The target was the pyridoxamine 5'-phosphate oxidase N-terminal domain-containing protein.

Target sequence: MIKLTEEMRDLVSNSRFSGNPCVIATSDTSGTPNCAYIGTMLATDDHTFIYRDRSGHMPSGNIEENLKVVMLFRHAQRQIGWKFRCTSYVHRQGPVYEDGIKRLTDADLITDPEIESAIVVLDVHQVLTLFGEVLQEREPPIGW

Starting minibinder sequence: SSWMLRYFSEAAYARHVAAMVKIYERHKDQGNERQAQLIVILAHEALQAAAEKGFNIPVRSERLAEALAEYAREN

This is the structural model for those sequences.
């Protein structure tokens, strides 16, 4: 039931280059929220995004404690956007990491592939309007 | 299914499930039953994907193994 449209994938993957960075919202197990701008967001297929986290900073730390994240994207000039409720997974080595780094490098989203970092995989479970209407939902639902 | 699971070797599935066991046990210990159930759903997906590739991945938590068996009976 999740199928990111070509528009969603294109606008999010070009978010850095249009000056419309993505925001990741996370929380720890006690519910303490955090958010950060992410400049390396890329769609890998019609239900998945990746990005690079350089230092195990709070977004990845929260992700390791609580898998649920929201990715927010808005294209200011086109006045469209979405929220994506995702589960998240951190990879610091191995084939997912290596493929993620290659994809981000090939897309010109990073220039320093050797720096110690992580690839964060976002599995999309819900696509929402900016106002919270659910447009798409993955089966089986996991309760948000 | 999850995009990243396409890349997983048997060892990668084992590491992934082991990480889920750790998260599941932490939530159970903290009384976070809703979040523990989320892990049951995600582990079930990963184990099904592994089984389709012929891998038999151990679940090294009696509590999670029991929850997975119950979940499989209902779904």
């Amino acid at each position: 039931m999740i199928k990111l449209t070509e528009e969603m994938r294109d606008l999010v993957s070009n978010s850095r280059f249009s000056g419309n960075p993505c925001v990741i919202a996370t929380s720890d197990t006690s519910g303490t929220p955090n958010c950060a701008y992410i400049g390396t967001m890329l769609a890998t297929d019609d239900h998945t995004f990746i990005y690079r986290d350089r230092s195990g900073h709070m977004p990845s730390g929260n992700i390791e404690e609580n898998l649920k994240v929201v990715m927010l994207f808005r294209h200011a000039q086109r006045q469209i956007g979405w929220k994506f409720r995702c589960t998240s997974y951190v990879h610091r080595q191995g084939p997912v990491y290596e493929d993620g780094i290659k994809r981000l490098t090939d897309a010109d989203l990073i220039t320093d592939p050797e720096i110690e970092s992580a690839i964060v995989v976002l599995d999309v479970h819900q696509v929402l309007t900016l106002f919270g209407e659910v447009l798409q939902e993955r089966e089986p639902p996991i309760g948000w | 299914s999850s995009w990243m699971l396409r890349y997983f070797s048997e060892a990668a599935y084992a590491r992934h499930v082991a990480a889920m066991v750790k998260i599941y046990e932490r939530h159970k210990d903290q009384g976070n039953e809703r979040q523990a159930q989320l892990i049951v759903i995600l582990a079930h997906e990963a184990l099904q994907a592994a089984a389709e590739k012929g891998f038999n991945i151990p679940v090294r938590s009696e509590r999670l193994a029991e929850a997975l068996a119950e979940y499989a009976r209902e779904n």

All structures and binding outcomes described here were computed, not measured.

The first variant carried M4Y in the binder's first helix, where methionine lay against target Y89, H91, V96 and V121. With tyrosine present, predicted binding appeared greatly diminished, so the starting design remained the baseline, the best design so far. The variant could not be placed reliably on the target. A flexible, nonpolar side chain may have suited this patch better than a rigid ring tipped with a hydroxyl.

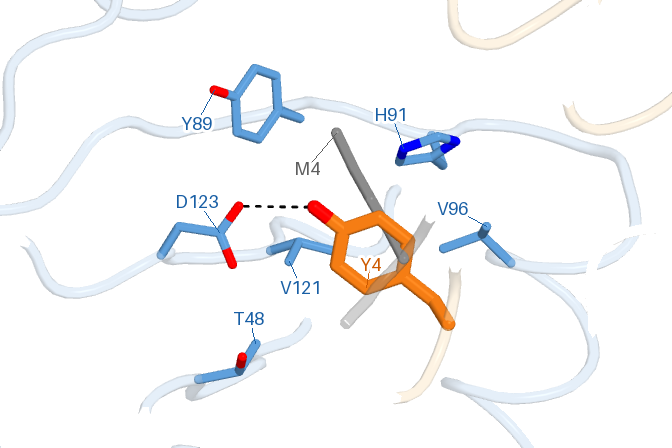
M4Y, with the old side chain in gray, the new one in orange, and target residues including Y89, H91, V96 and V121 in blue. These views use one predicted model apiece and draw its polar contacts as dashes; the text counts only contacts that most of the models share.

R6E reversed the charge of a first-helix arginine that formed a salt bridge with target D45. The predicted verdict was severe impairment, and the substitution was dropped. No dependable bound arrangement emerged, but glutamate would plausibly have turned attraction to D45 into repulsion.

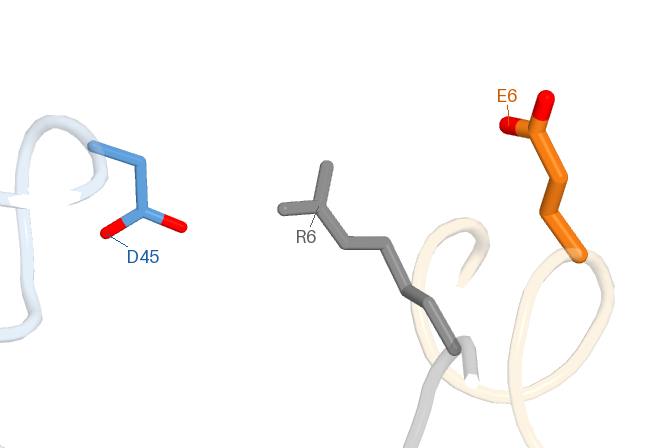
R6E near target D45, with the variant overlaid on the baseline's pose.

Y7G removed a first-helix side chain that rested on target V96 and D99 and hydrogen-bonded to the latter. Under this substitution, the modelled interface became much weaker, and the baseline stood. The binder's placement was uncertain. Glycine offers almost no packing surface and tends to loosen helices, and either could have mattered.

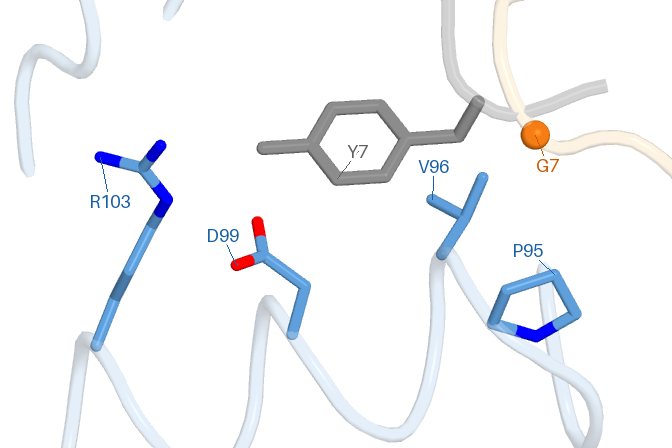
Y7G beside target P95, V96, D99 and R103.

The next variant replaced the same tyrosine through Y7L and added A19N in the second helix, where alanine had no consistent target contact. Its predicted affinity rose far above the baseline's, and both substitutions were carried forward. L7 packed against target P95, V96 and D99, while N19 found no steady partner. Binder W3 gained packing and a hydrogen bond with target D99 but left T48, and binder S1 and S2 lost their hydrogen bonds to target H47 and D123. Leucine may have covered the nonpolar patch while freeing D99 for the tryptophan, although neither substitution was tested alone.

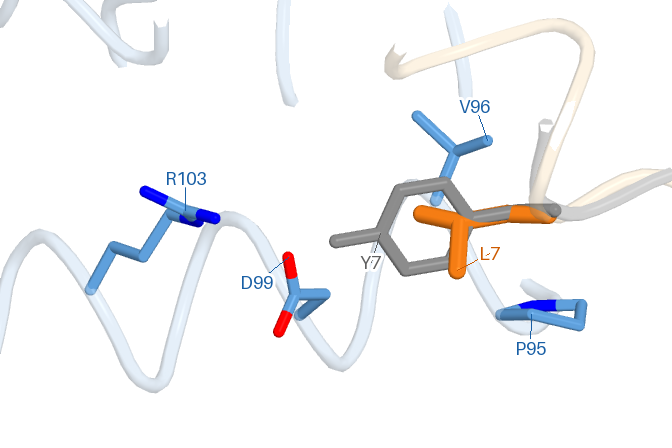
Y7L beside target P95, V96, D99 and R103.

L7W exchanged that leucine, seated on target P95, V96 and D99, for tryptophan. Computed binding went down sharply, and leucine stayed. The prediction gave no trustworthy contacts, but together with the glycine result it suggested that this target helix preferred a medium-sized hydrophobic partner.

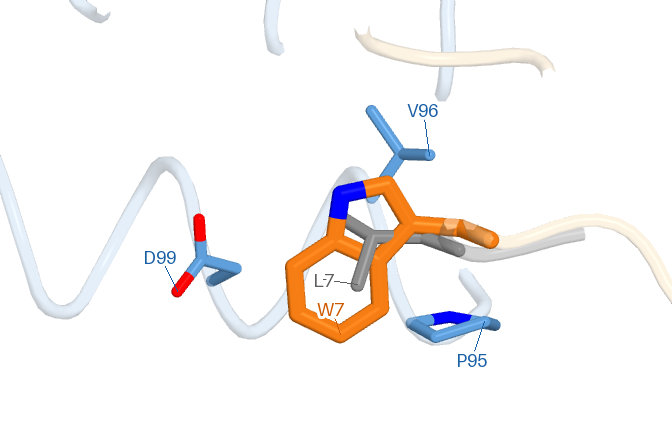
L7W next to target P95, V96 and D99.

W3F and M4R altered neighbors in the first helix. W3 touched target T44, I50, V96, D99, R103 and V121, while M4 lay on Y89, H91, V96 and V121. With both substitutions present, predicted binding appeared diminished, and neither was kept. F3 reached only target T48 and V121, without tryptophan's hydrogen bond to D99. R4 formed a salt bridge with target D123 but lost H91. The new charge pair probably could not repay the lost contacts, though the two effects could not be separated.

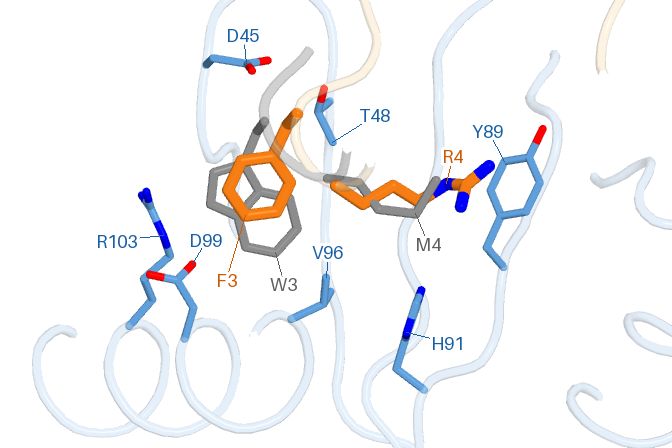
W3F and M4R among target D45, T48, Y89, H91, V96, D99 and R103.

F8M changed a residue in the loop after the first helix, where phenylalanine contacted target H91 and V96. The computed verdict was improvement, and this variant became the baseline. M8 kept only H91, while binder L42 gained contact with target L67. The more pliable side chain may have let the binder settle better elsewhere.

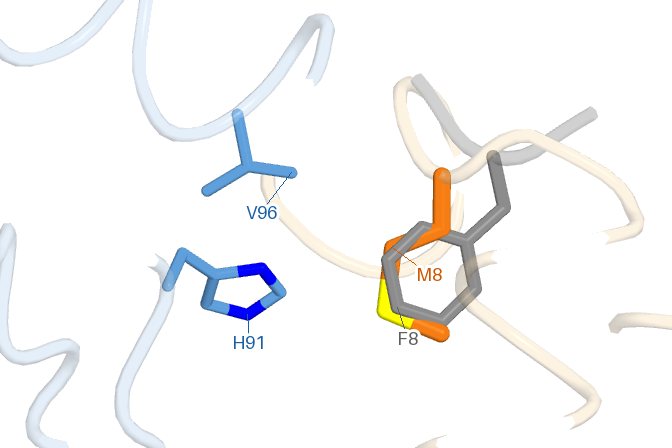
F8M alongside target H91 and V96.

S1H replaced the binder's terminal serine, which now touched target T48, hydrogen-bonded to it, and bonded to D123 through its backbone. The modelled interface became neither clearly stronger nor weaker, so serine remained. H1 only grazed target H47, while binder R34 gained a hydrogen bond to the backbone of target G143. Contacts at a mobile chain end may have been worth little.

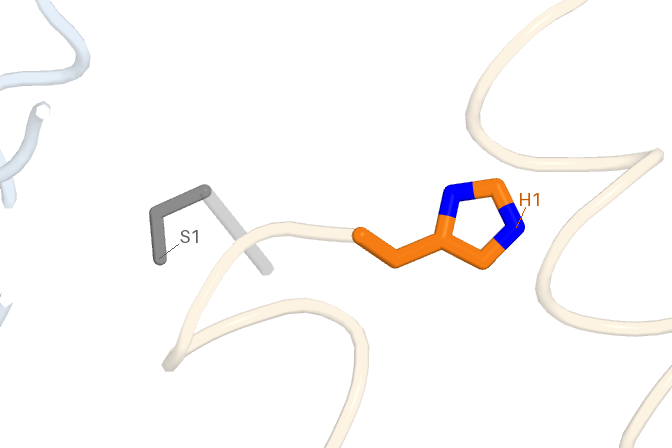
S1H, with the earlier binder overlaid on the new pose and no target residue near enough to draw.

N19K altered a second-helix asparagine that only brushed target E64. Expected affinity stayed about level with the baseline's, and lysine was not adopted. K19 did pack against E64 and form a salt bridge with it. Such pairs often barely repay the cost of displacing water and immobilizing a long side chain, which may have applied here.

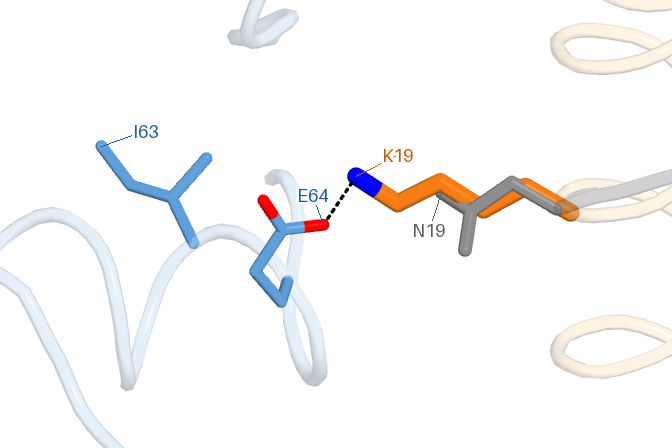
N19K near target I63 and E64.

M8L replaced the loop methionine that leaned on target H91. Predicted binding fell steeply, and methionine was retained. L8 contacted target V96 instead, and binder R26 lost both its packing with target T29 and its hydrogen bond to the E65 backbone. Phenylalanine and methionine had both reached H91, so the shorter, branched leucine may have shifted how the binder sat.

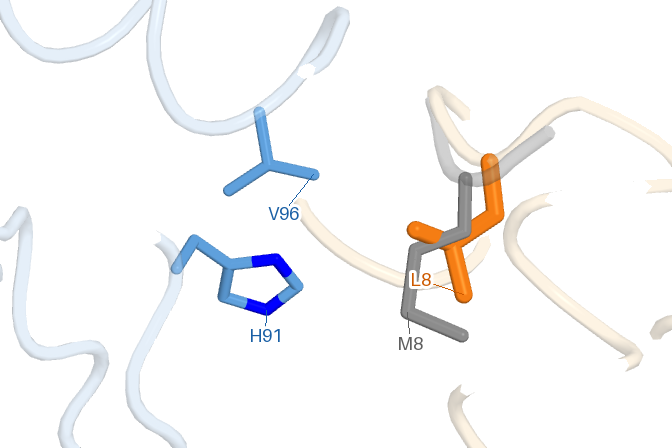
M8L alongside target H91 and V96.

E45D shortened a third-helix glutamate that paired with target R138 but also sat near the like-charged D123. With aspartate present, predicted binding appeared essentially unaffected, and the baseline was unchanged. The binder's new D45 kept the salt bridge to R138, suggesting that charge mattered more than length here.

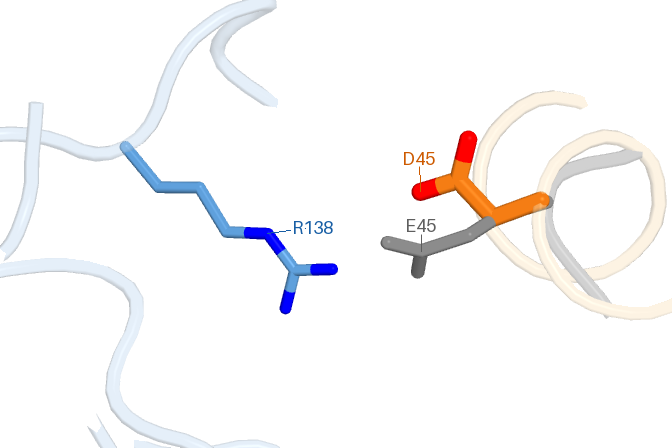
E45D facing target R138.

W3I and M4W were introduced together. W3 spanned target T44, I50, V96, D99, G100, R103 and V121, and M4 still occupied the Y89, H91, V96 and V121 patch. The predicted verdict was impairment, and the pair was discarded. I3 retained only a backbone hydrogen bond to target D45, and W4 kept its patch except for H91. Binder R34 gained a bond to the target G143 backbone. Lost packing at position 3 was a plausible cause, but it was not isolated.

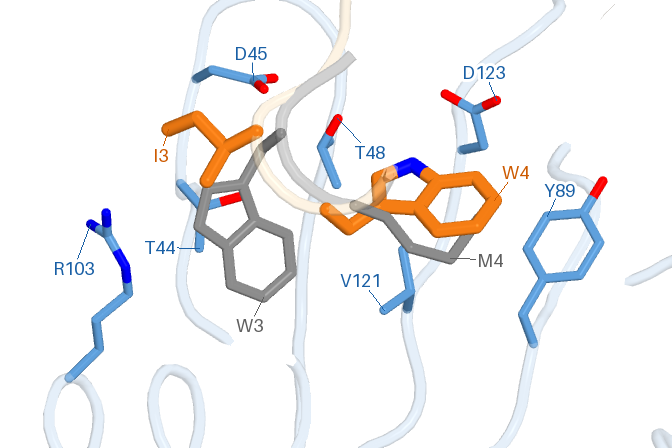
W3I and M4W among target T44, D45, T48, Y89, R103, V121 and D123.

R26M and I39Y changed the second and third helices. R26 lay against target T29 and hydrogen-bonded to the E65 backbone, whereas I39 scarcely reached target L67. Under these substitutions, the modelled interface became weaker, and both were set aside. M26 kept T29 but could not donate the hydrogen bond. Y39 settled against L67, while binder L42 lost its contact there. Either the missing bond or this exchange of packing partners could have been responsible.

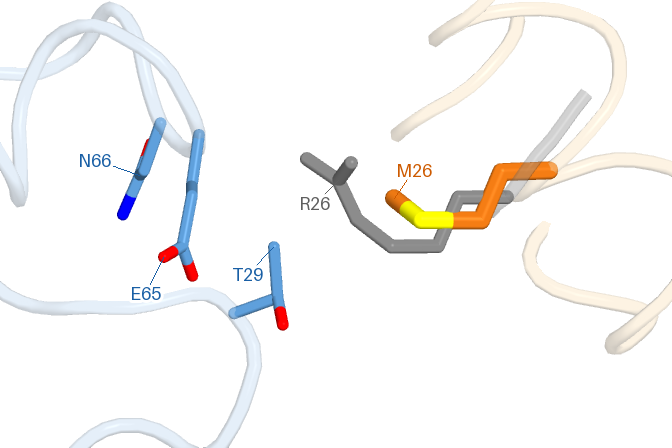
R26M near target T29, E65 and N66.

S9L and R34S replaced a loop serine that skimmed target P95 and a third-helix arginine in marginal contact with target G143 and W144. Predicted affinity sank far below the baseline's, so neither was retained. No reliable complex was obtained, and the faint original contacts did not explain so large a loss.

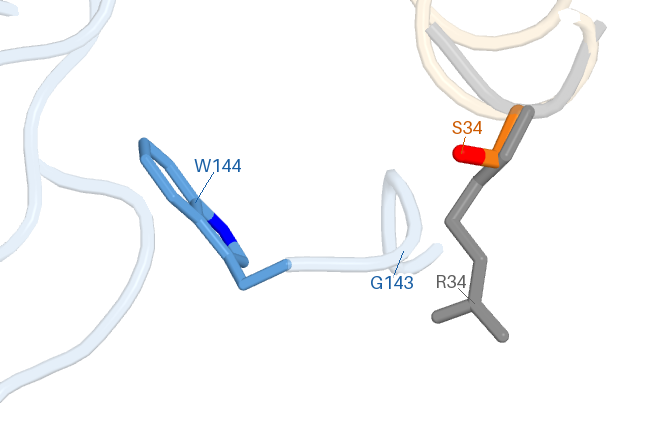
R34S near target G143 and W144, with the variant overlaid on the baseline's pose.

L38D put an acid in the third helix, where leucine rested against target K68 and I142. Computed binding went up, and the variant became the baseline. D38 kept I142, formed a salt bridge with K68 and hydrogen-bonded to the target G143 backbone, although binder Q35 lost its bond to K68. A carboxylate probably made better use of the nearby lysine and backbone than leucine could.

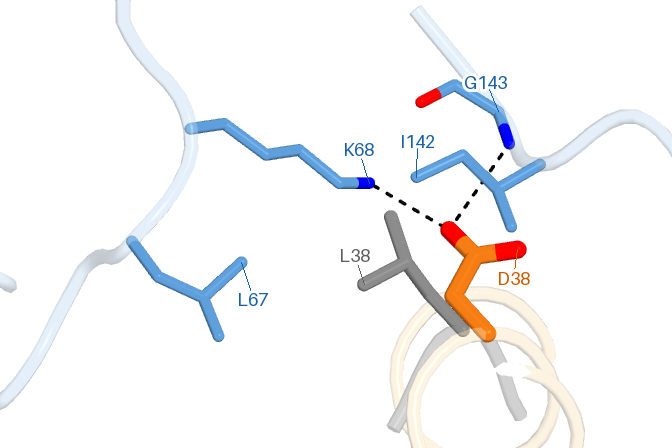
L38D among target L67, K68, I142 and G143.

R6P replaced the first-helix arginine, which by now had no persistent target contact. With proline present, predicted binding appeared diminished, and arginine stayed. P6 had no steady contact either, and binder S2 gained hydrogen bonds to target D45 and H47. The contacts did not account for the decline, but proline may have distorted the helix carrying W3, M4 and L7.

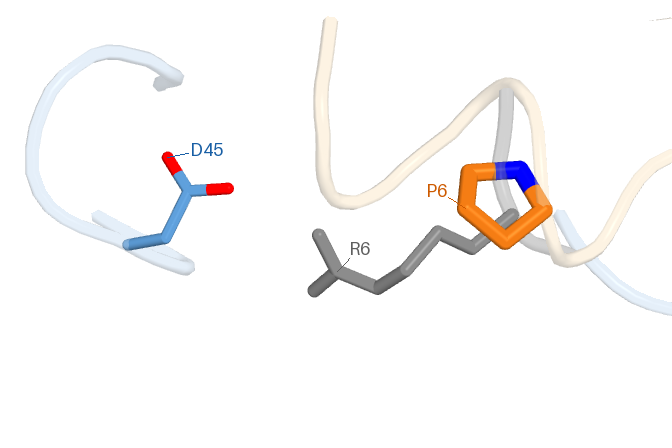
R6P near target D45.

W3Y and D38E replaced the broadly packed tryptophan and the aspartate that engaged target K68, I142 and G143. Predicted binding stayed roughly where it was, and the baseline was kept. E38 reproduced the aspartate's contacts. Y3 packed against target T44, T48, I50, D99 and V121 and still hydrogen-bonded to D99. Binder S1, R6 and S9 gained contacts with target H47, D45 and P95, respectively, while binder M4, L7 and I23 lost target H91, V96 and L67. Both replacements seemed to preserve the essential chemistry, with the other shifts perhaps cancelling out.

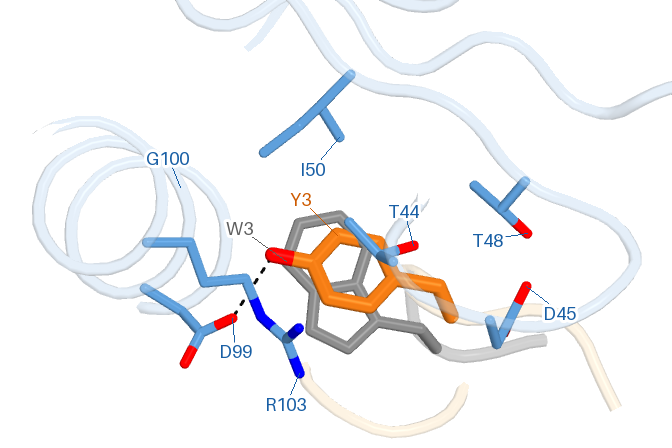
W3Y among target T44, D45, T48, I50, D99, G100 and R103.

The best design overall carried Y7L, A19N, F8M and L38D. It was predicted to bind far better than the start, through a confidently modelled interface.

Final sequence: SSWMLRLMSEAAYARHVANMVKIYERHKDQGNERQAQDIVILAHEALQAAAEKGFNIPVRSERLAEALAEYAREN

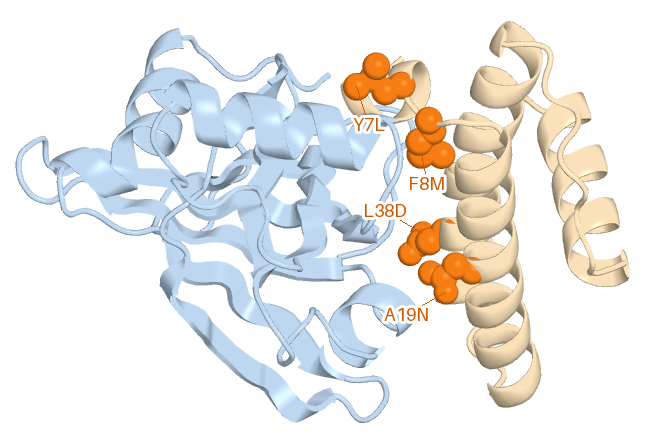
The final complex, with the target in pale blue, the binder in pale orange, and side chains that differ from the start as orange spheres.

Against this target, the predictions favored a hydrophobic anchor in and just beyond the binder's first helix. Position 3 suited an aromatic ring able to hydrogen-bond to target D99: tryptophan, or tyrosine when tested alongside D38E. Methionine was preferred at position 4 against target Y89, H91, V96 and V121, leucine at 7 against V96 and D99, and methionine at 8 against H91. Farther along, the models favored an acid at 38 facing target K68 and the G143 backbone, and accepted either acid at 45 facing R138. The best design also kept R26 bonded to the target E65 backbone, with H16, M20, I23, I41 and L42 covering target L67, T87, Y89 and I142.

The predictions disfavored tyrosine at binder position 4, glutamate or proline at 6, glycine or tryptophan at 7, and leucine at 8. They also penalized both paired replacements of W3 and M4, R26M with I39Y, and S9L with R34S. An added salt bridge at position 19 brought no clear predicted benefit, so a new contact alone was no assurance of a better design.